# Fitting a helical minibinder to a TetR family regulator

This site poses a problem of mixed chemistry: small nonpolar patches lie among charged side chains and exposed loops. A binder has to cover the former without burying polar groups that are left with no partner. The target is a TetR family transcriptional regulator from the Rhizobium/Agrobacterium group, and the binder is an 80-residue protein with two helices.

Target sequence: MATSVRERILAAGLERFHALGYDGCGVQEISDTAGVPKGSFYNHFQSKEELAIAVLEQYAASSHREILFDANLAPLDRIRCHFELCLARHQQYGFDRGCLIANLTAESSTAVPALQAALRSDLDRWTQSLAAAVKAAQEIGQVRSDIEASELARFLVSSWEGCELRTKLTGDRGPLDDFFKMAFVLLSNVGPHQP

Starting binder sequence: SSGLSPSSRKLVFLITLKDTMDFHFEKMIMVLNQFIHKAENSDDDDDKIKLAKEHLKKLKKIKKKMEKQLEELIEEYLSQ

Co-folded model of the target and the binder:
């Protein structure tokens, strides 16, 4: 029922890291945003890095990746629904926020090795989940079978993140619309030569 | 969006509706917690703090009820 102090700190961390970046906010600002004393922060998280890892997990869990395994959807629809939900998240937060995963990755150089490991693990899991849907689509002829599902999935994740980076600068959905246009052409069985 | 079947569009709509409601409720809760925190650390009177805490409780109850209703709709769709 009641939102715990830990849950409040997580929500504040997500808000501040997404808006300002990892280096752009500190424990005091996160605590103020959560409406808790700074000492309460340390009762729940030993460091800003530990919080960032927990925030990453929450962000990933809210990305609706389970839809990529939904047997009630045709495999190509699983892929399309997933990215439609990702787009809807940008509409909620604003397109100038970018992707939390990509933003933290860019900031996570030498100072935060545990966060770097968590980011790598999450991107691998996302890519594997997407690859499963691509593979299922290949098996029923919805997606080209001349390129490995893992390779297609890796490109889709990288392309989506690249489009998200561009939207961060343009402030509009245009680059994400480009993704939808080009990604599904790439996945298509129609090659450069037809019989 | 274009290219989705009618059933897939319905699923995306229901999930988006739930996410949108959760997003706005979380922002309202965060604002109220900030208000209570500031008021507790200042000379604001106890009646103002008590009223804010009462509104926070009511808001959380409404959020939980609406979440349950939407979760049931999504579960009905997923169990077809």
């Amino acid at each position: 029922m009641a939102t715990s102090v830990r849950e409040r700190i997580l929500a504040a961390g997500l808000e501040r890291f997404h808006a300002l970046g990892y280096d752009g906010c500190g424990v005091q600002e996160i605590s103020d945003t959560a409406g808790v004393p700074k000492g309460s922060f340390y009762n729940h998280f030993q460091s800003k890095e530990e919080l960032a890892i927990a925030v990453l997990e929450q962000y990933a869990a809210s990305s609706h990746r389970e839809i990529l395994f939904d047997a009630n959807l045709a495999p190509l629809d699983r892929i399309r629904c997933h990215f439609e939900l990702c787009l809807a998240r940008h509409q909620q937060y604003g397109f100038d926020r970018g992707c939390l995963i990509a933003n933290l990755t860019a900031e996570s150089s030498t100072a935060v090795p545990a966060l770097q490991a968590a980011l790598r693990s999450d991107l691998d899991r996302w890519t594997q989940s997407l690859a499963a849907a691509v593979k299922a689509a290949q098996e029923i002829g919805q997606v080209r079978s001349d390129i490995e599902a893992s390779e297609l999935a890796r490109f889709l994740v990288s392309s989506w993140e690249g489009c998200e980076l561009r939207t961060k600068l343009t402030g509009d959905r245009g680059p994400l619309d480009d993704f939808f246009k080009m990604a599904f052409v790439l996945l298509s069985n129609v090659g450069p030569h037809q019989p | 969006s274009s290219g989705l079947s009618p059933s897939s569009r319905k699923l995306v709509f229901l999930i988006t509706l739930k996410d949108t409601m959760d997003f706005h409720f979380e922002k309202m809760i965060m604002v109220l917690n900030q208000f209570i925190h500031k008021a507790e650390n200042s000379d604001d009177d106890d009646d103002k703090i008590k009223l804010a805490k009462e509104h926070l409780k009511k808001l959380k109850k409404i959020k939980k009820k609406m979440e349950k209703q939407l979760e049931e709709l999504i579960e009905e769709y997923l169990s077809q």

All structures and binding outcomes here are computed, not measured. Each mutant is made from the best design so far and compared with it, and its mutations are carried forward only if predicted binding improves.

## The first helix and its flanks

Problem 1. Binder Met30 rests against target Ala11, Glu15 and Thr33, while binder Lys64 grazes target Met1. Does M30Q+K64Y weaken the interaction?

Solution. Yes, the predicted interaction is weaker. Gln30 hydrogen-bonds to target Glu15 and keeps Thr33 but loses Ala11. Tyr64 settles against target Met1, and the backbone of binder Asp19 gains a bond to target Gln92. These additions may not repay the lost nonpolar packing of methionine, though either mutation could be responsible.

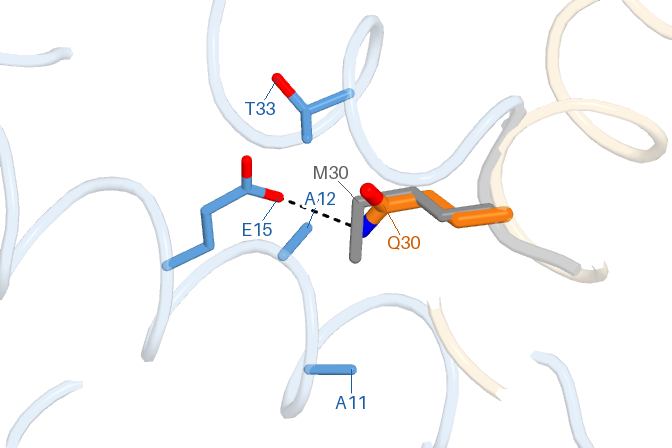
M30Q near target Ala11, Ala12, Glu15 and Thr33, with the old side chain gray, the new one orange and target residues blue. Dashes in these pictures mark polar contacts in a single prediction; the text counts only contacts that most of the models share.

Problem 2. Binder Leu11 lies against target Leu73, and binder Phe23 against target Gln92 and Tyr93. Binder Asp19 and Thr20 hydrogen-bond to target His64 and Gln92, respectively. If we introduce L11M+D19K+T20N+F23D, does binding go down?

Solution. Yes, predicted binding drops sharply. The binder cannot be placed reliably, so its new contacts are unknown. Reversing the charge beside target His64 and replacing an aromatic ring with a carboxylate are both plausible causes.

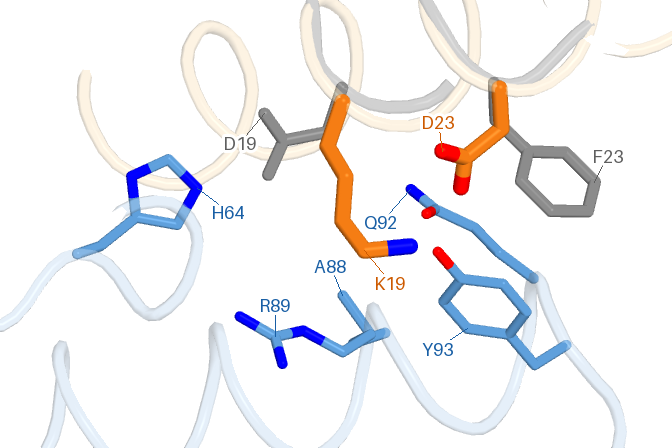
D19K+F23D laid onto the earlier pose, near target His64, Gln92 and Tyr93.

Problem 3. Binder Ser8 hydrogen-bonds to target Asp77, and binder Asp19 both bonds to and leans on target His64. Classify S8E+D19L as affinity-enhancing, affinity-reducing or neutral.

Solution. It is predicted to be strongly affinity-reducing, and no trustworthy complex emerges. Leucine's side chain cannot hydrogen-bond to histidine, and Glu8 would bring a negative charge toward target Asp77. Either could unsettle the interface.

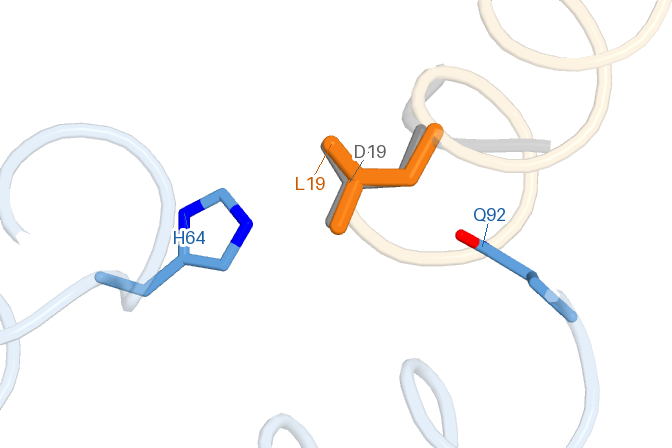
D19L superimposed on the earlier pose, beside target His64 and Gln92.

Problem 4. Binder Gln34 touches target Thr33 and hydrogen-bonds to its backbone, while binder Lys61 has no lasting target contact. Does Q34I+K61E bring about stronger binding than the best design so far?

Solution. No, modelled binding is about the same. Ile34 still touches target Thr33 without the hydrogen bond, which suggests that this bond contributes little. Glu61 finds no steady partner.

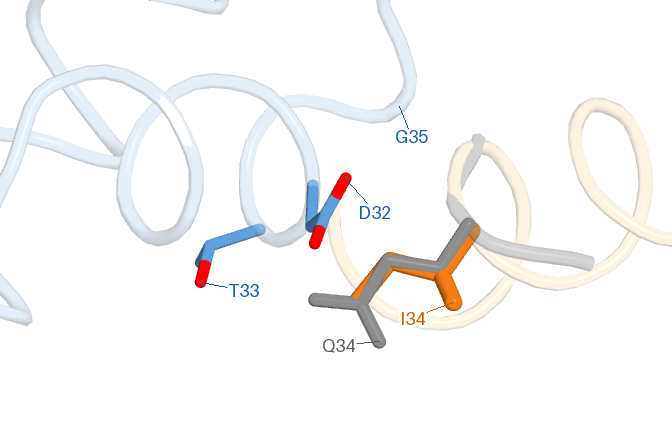
Q34I beside target Asp32, Thr33 and Gly35.

Problem 5. Binder Leu11 contacts target Leu73, and binder Lys64 skims target Met1. Binder Asn33 and Gln34 hydrogen-bond to target Arg8 and Thr33, respectively. Could L11H+N33W+Q34A+K64E weaken the interaction?

Solution. Unlikely; it is expected to stay similar. Trp33 and Ala34 keep their partners through packing alone. His11 only brushes target Ile67 and Asp70, Glu64 still skims target Met1, and binder Met30 gains target Ala12. The lost hydrogen bonds seem dispensable, unless new packing offsets them.

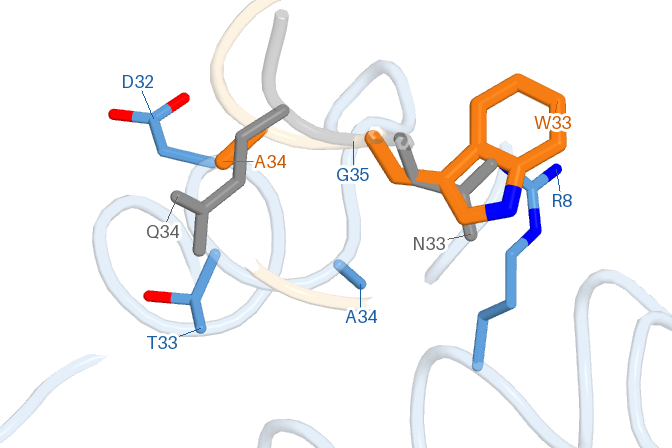
N33W+Q34A near target Arg8, Asp32 and Thr33.

Problem 6. Binder Asp19 hydrogen-bonds to target His64, while the binder's terminal Gln80 has no steady partner. Does D19Y+Q80M weaken the interaction?

Solution. Yes, the computed interaction is far weaker, with no dependable binding arrangement. Since Gln80 has no stable contact to lose, the likelier cause is a bulky, neutral ring replacing the small carboxylate at position 19.

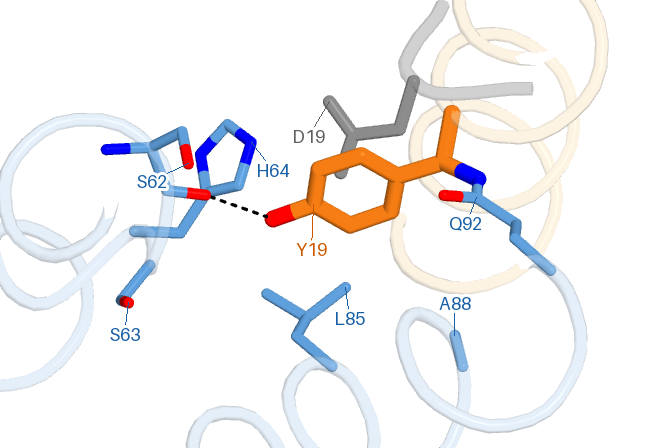
D19Y among target His64, Leu85, Ala88 and Gln92.

Problem 7. At the binder's ends, Ser1 grazes target Glu84 and Gln80 makes no sustained contact. If we introduce S1T+Q80R, does binding go down?

Solution. No, predicted binding holds steady. Thr1 lightly touches target Arg80, binder Arg80 brushes target Asn72, and binder Ser8 adds packing against target Asp77. Glancing contacts from chain ends are probably too loose to matter much.

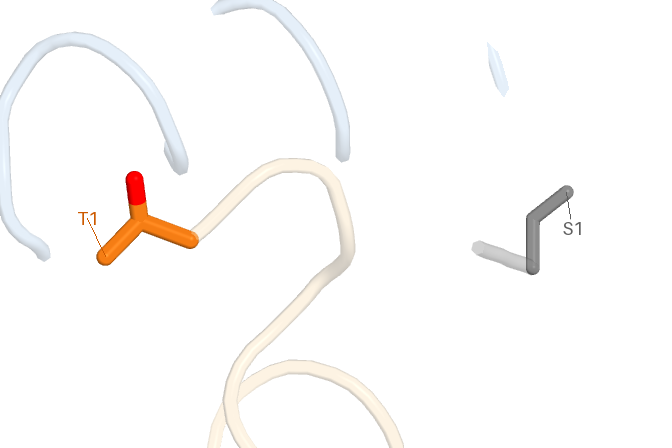
S1T with the old binder laid onto the new pose and no target residue close enough to draw.

Problem 8. Binder Val12 sits against target Cys81, and binder Asp19 bonds to target His64. Is V12T+D19S affinity-enhancing, affinity-reducing or neutral?

Solution. It is strongly affinity-reducing in the prediction, and the binder's placement becomes uncertain. Threonine keeps valine's shape but puts a hydroxyl into a nonpolar contact, while serine lacks aspartate's charge and reach. Both may contribute.

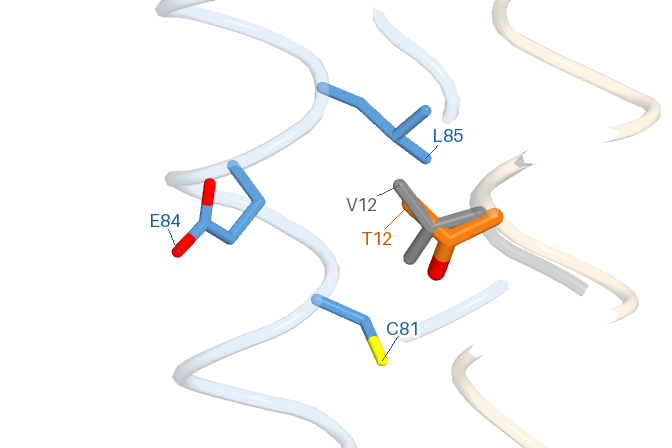
V12T overlaid on the earlier pose, near target Cys81, Glu84 and Leu85.

## The target's Gly35 to Pro37 loop and amino terminus

Problem 9. Binder His37 lies across target Gly35, Val36 and Pro37, and binder Ser1 just reaches target Glu84. Does S1Y+H37M bring about stronger binding?

Solution. No, computed binding roughly matches the best design so far. Tyr1 makes fuller contact with target Glu84, while Met37 keeps target Gly35 and Val36 but loses Pro37. The changes may be minor, or they may cancel.

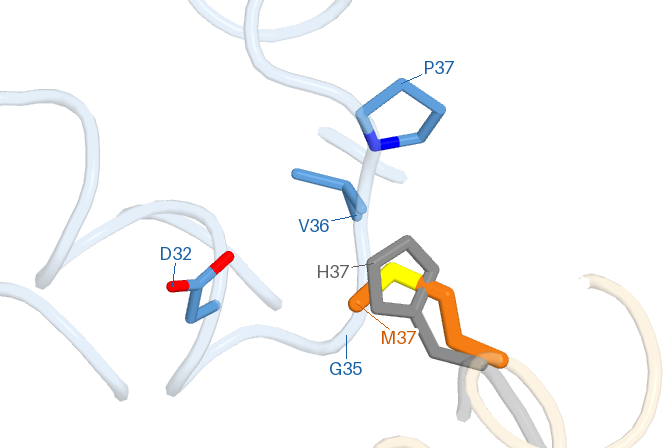
H37M beside target Gly35, Val36 and Pro37.

Problem 10. Binder His37 covers that same loop, and binder Lys61 has no regular target partner. Could H37L+K61H weaken the interaction?

Solution. Unlikely; the predicted interaction stays similar. Leu37 retains target Gly35, Val36 and Pro37, and His61 remains unengaged. This loop apparently accepts a nonpolar side chain as readily as histidine.

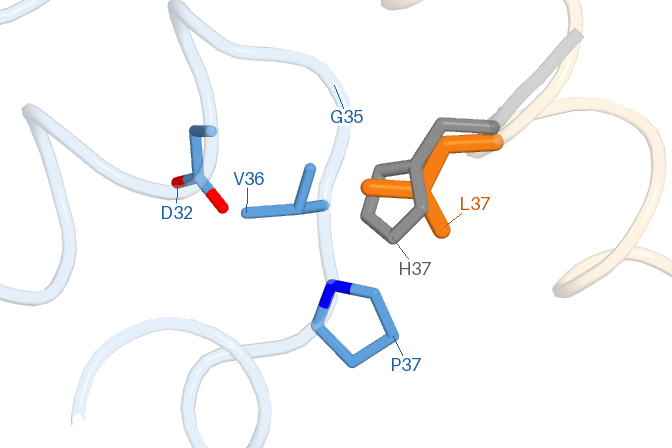
H37L beside target Gly35, Val36 and Pro37.

Problem 11. Binder Ile29 has no steady target contact, and binder Lys60 skims target Met1, Ala2 and Thr3. Does I29V+K60R weaken the interaction?

Solution. No, the modelled interaction is essentially unaffected. Arg60 rests on target Thr3 and hydrogen-bonds to it, while Val29 stays unengaged. Binder Asn33 loses its bond to target Arg8, which may offset the gain.

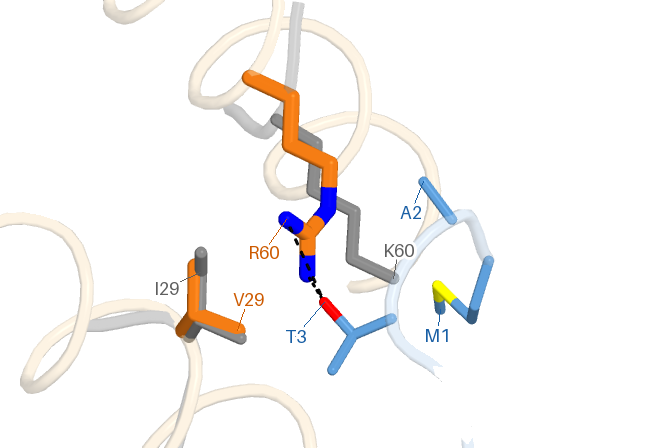
I29V+K60R with target Met1, Ala2 and Thr3.

Problem 12. Binder His37 spans target Gly35 to Pro37, and binder Lys60 loosely meets the target's amino terminus. If we introduce H37F+K60E, does binding go down?

Solution. No, predicted binding goes up, and this mutant replaces the starting binder as the best design so far. Phe37 covers the same loop residues. Glu60 contacts target Ala2 and hydrogen-bonds to both the backbone and side chain of target Thr3, and binder Glu26 gains packing against target Ala11. A carboxylate can accept bonds from both a backbone amide and a hydroxyl, which lysine and arginine cannot. A flat, nonpolar ring may also suit the loop better than histidine, methionine or leucine. Neither mutation is tested alone.

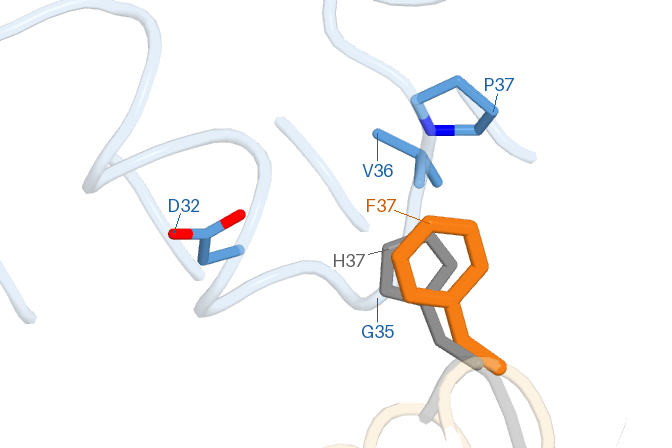
H37F beside target Gly35, Val36 and Pro37.

## The binder's ends and the middle of the interface

Problem 13. Binder Ser2 hydrogen-bonds to target Glu84 and, through its own backbone, to target Arg80. Binder Ile29 now grazes target Thr3. Classify S2N+I29L as affinity-enhancing, affinity-reducing or neutral.

Solution. It is predicted to be neutral. Asn2 keeps the backbone bond but loses the one to target Glu84, and Leu29 still only grazes target Thr3. The lost bond is probably one that water can readily replace.

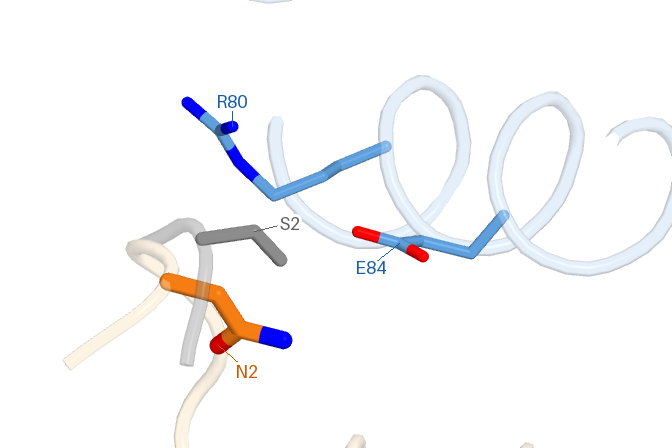
S2N near target Arg80 and Glu84.

Problem 14. Binder Asp19 bonds to target His64, and binder Gln34 to the backbone of target Thr33. Does D19S+Q34I bring about stronger binding than the best design so far?

Solution. No, predicted binding weakens greatly. Ser19 loses target His64 and bonds through its backbone to target Gln92, while Ile34 stays against target Thr33. Binder Ser5 also loses its bond to target Asp77, and binder Glu26 its contact with target Ala11. Because Q34I is tolerated in Problem 4, D19S is the likely cause, suggesting that aspartate helps seat the whole helix.

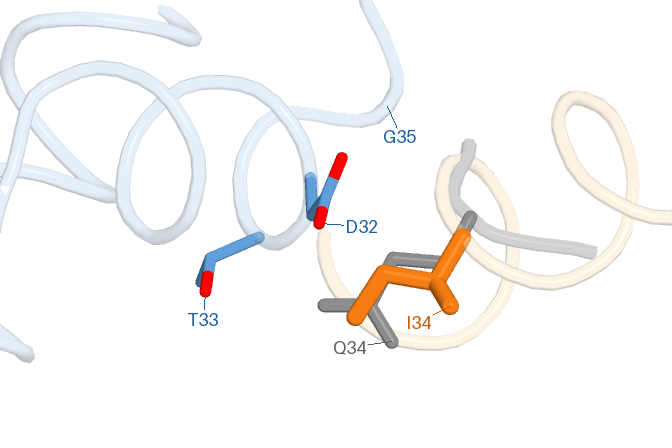
Q34I with target Asp32, Thr33 and Gly35.

Problem 15. Binder Glu26 touches target Ala11, and the backbone of binder Leu78 hydrogen-bonds to target Asn72. Could E26V+L78Y weaken the interaction?

Solution. Unlikely; the pair is predicted to strengthen it, and both mutations are carried forward. Tyr78 hydrogen-bonds to target Asp70 and lies against both Asp70 and Asn72. Val26 hardly reaches target Ala11, while binder Met30 gains target Ala12. Tyrosine offers this polar loop a broad ring and a hydroxyl donor, a plausible source of the gain, although valine's share cannot be separated.

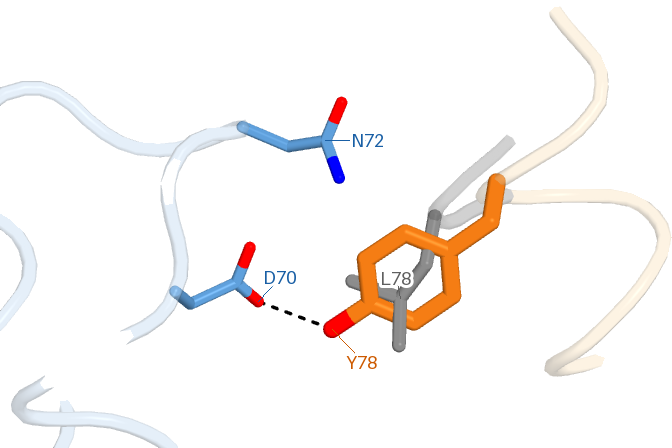
L78Y beside target Asp70 and Asn72.

Problem 16. Binder Val26 makes only faint contact with target Ala11, and binder Met66 has no steady target partner. Does V26Q+M66K weaken the interaction?

Solution. No, the computed interaction is about unchanged. The longer Gln26 restores packing against target Ala11, but binder Met30 loses target Ala12, and Lys66 remains unengaged. One small contact seems to be traded for another.

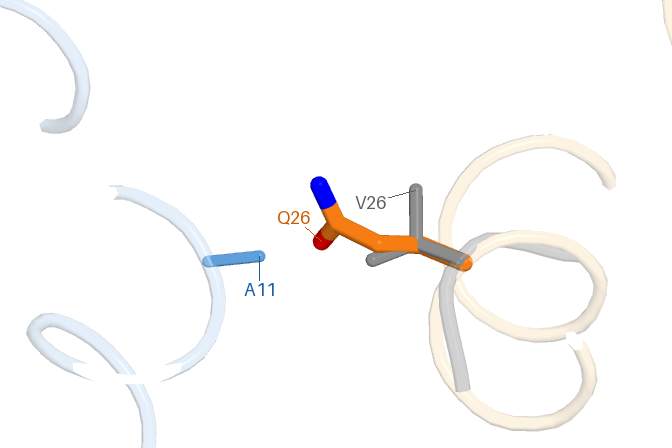
V26Q beside target Ala11.

Problem 17. Binder Ser8 and Thr20 hydrogen-bond to target Asp77 and Gln92, respectively. Binder Thr16 rests on target Ala88, and binder Tyr77 brushes target Leu73. If we introduce S8V+T16I+T20N+Y77W, does binding go down?

Solution. No, predicted binding rises, and the mutations are kept. Val8 leaves target Asp77 for Leu73, Ile16 spans target Leu85 and Ala88, Asn20 preserves the bond to target Gln92, and Trp77 lies against target Asn72. Binder Leu11 loses target Leu73, and binder Met30 loses target Ala12 and Glu15. Placing nonpolar side chains against the target's leucines may outweigh these losses, but no single mutation can take the credit.

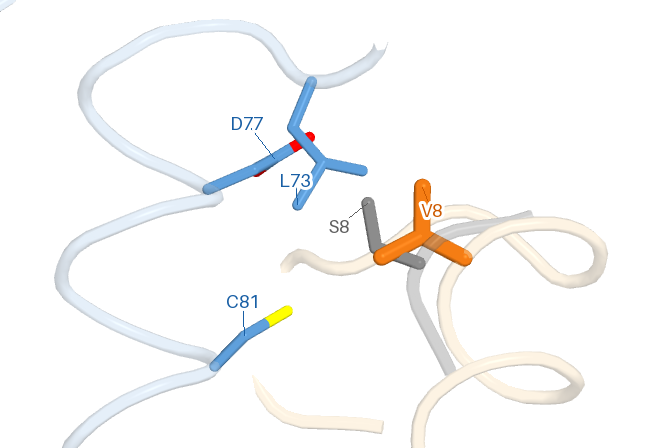
S8V near target Leu73, Asp77 and Cys81.

## The whole interface

The best design overall carries S8V+T16I+T20N+E26V+H37F+K60E+Y77W+L78Y. Its interface is modelled with confidence, and its predicted binding is far better than that of the starting binder.

Final binder sequence: SSGLSPSVRKLVFLIILKDNMDFHFVKMIMVLNQFIFKAENSDDDDDKIKLAKEHLKKLEKIKKKMEKQLEELIEEWYSQ

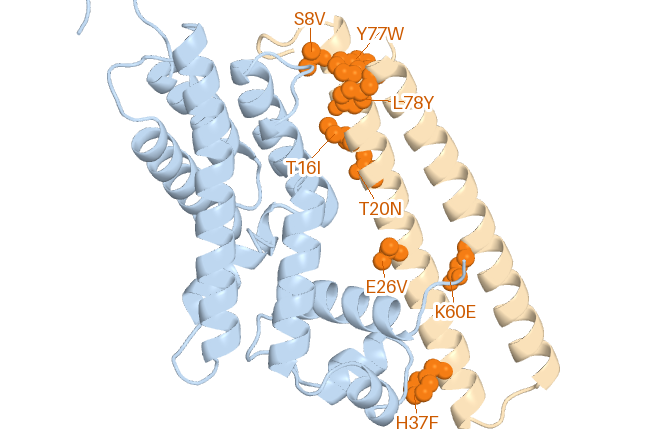
The final complex, with the target pale blue, the binder pale orange and side chains that differ from the start as orange spheres.

Above all, the predictions favor keeping binder Asp19 against target His64. Every mutant with lysine, leucine, tyrosine or serine there fares far worse, although each also carries another change.

Along the first helix, they favor nonpolar side chains: binder Val8, Val12, Ile15 and Ile16 over target Leu73, Cys81, Leu85 and Ala88, binder Phe23 over target Gln92 and Tyr93, and binder Met30 over target Ala11 and Thr33. Threonine or asparagine at binder position 20 supplies a hydrogen bond to target Gln92. The final model also pairs binder Arg9 and Lys27 with target Glu84 and Glu15 in salt bridges, though neither position is varied and Lys27 lies near the like charge of target Arg97.

At the target's loops, the favored combinations include binder Phe37 over target Gly35 to Pro37, binder Glu60 bonding to target Thr3, and the binder's aromatic Trp77 and Tyr78 at target Asn72, with the tyrosine also bonding to target Asp70. Binder positions 1, 2, 29, 33, 34, 61 and 66 tolerate the changes tried, without evident gain. The predictions argue against replacing Asp19 and, more tentatively, against an acid at binder position 8 or polar substitutes at 12, 23 and 30.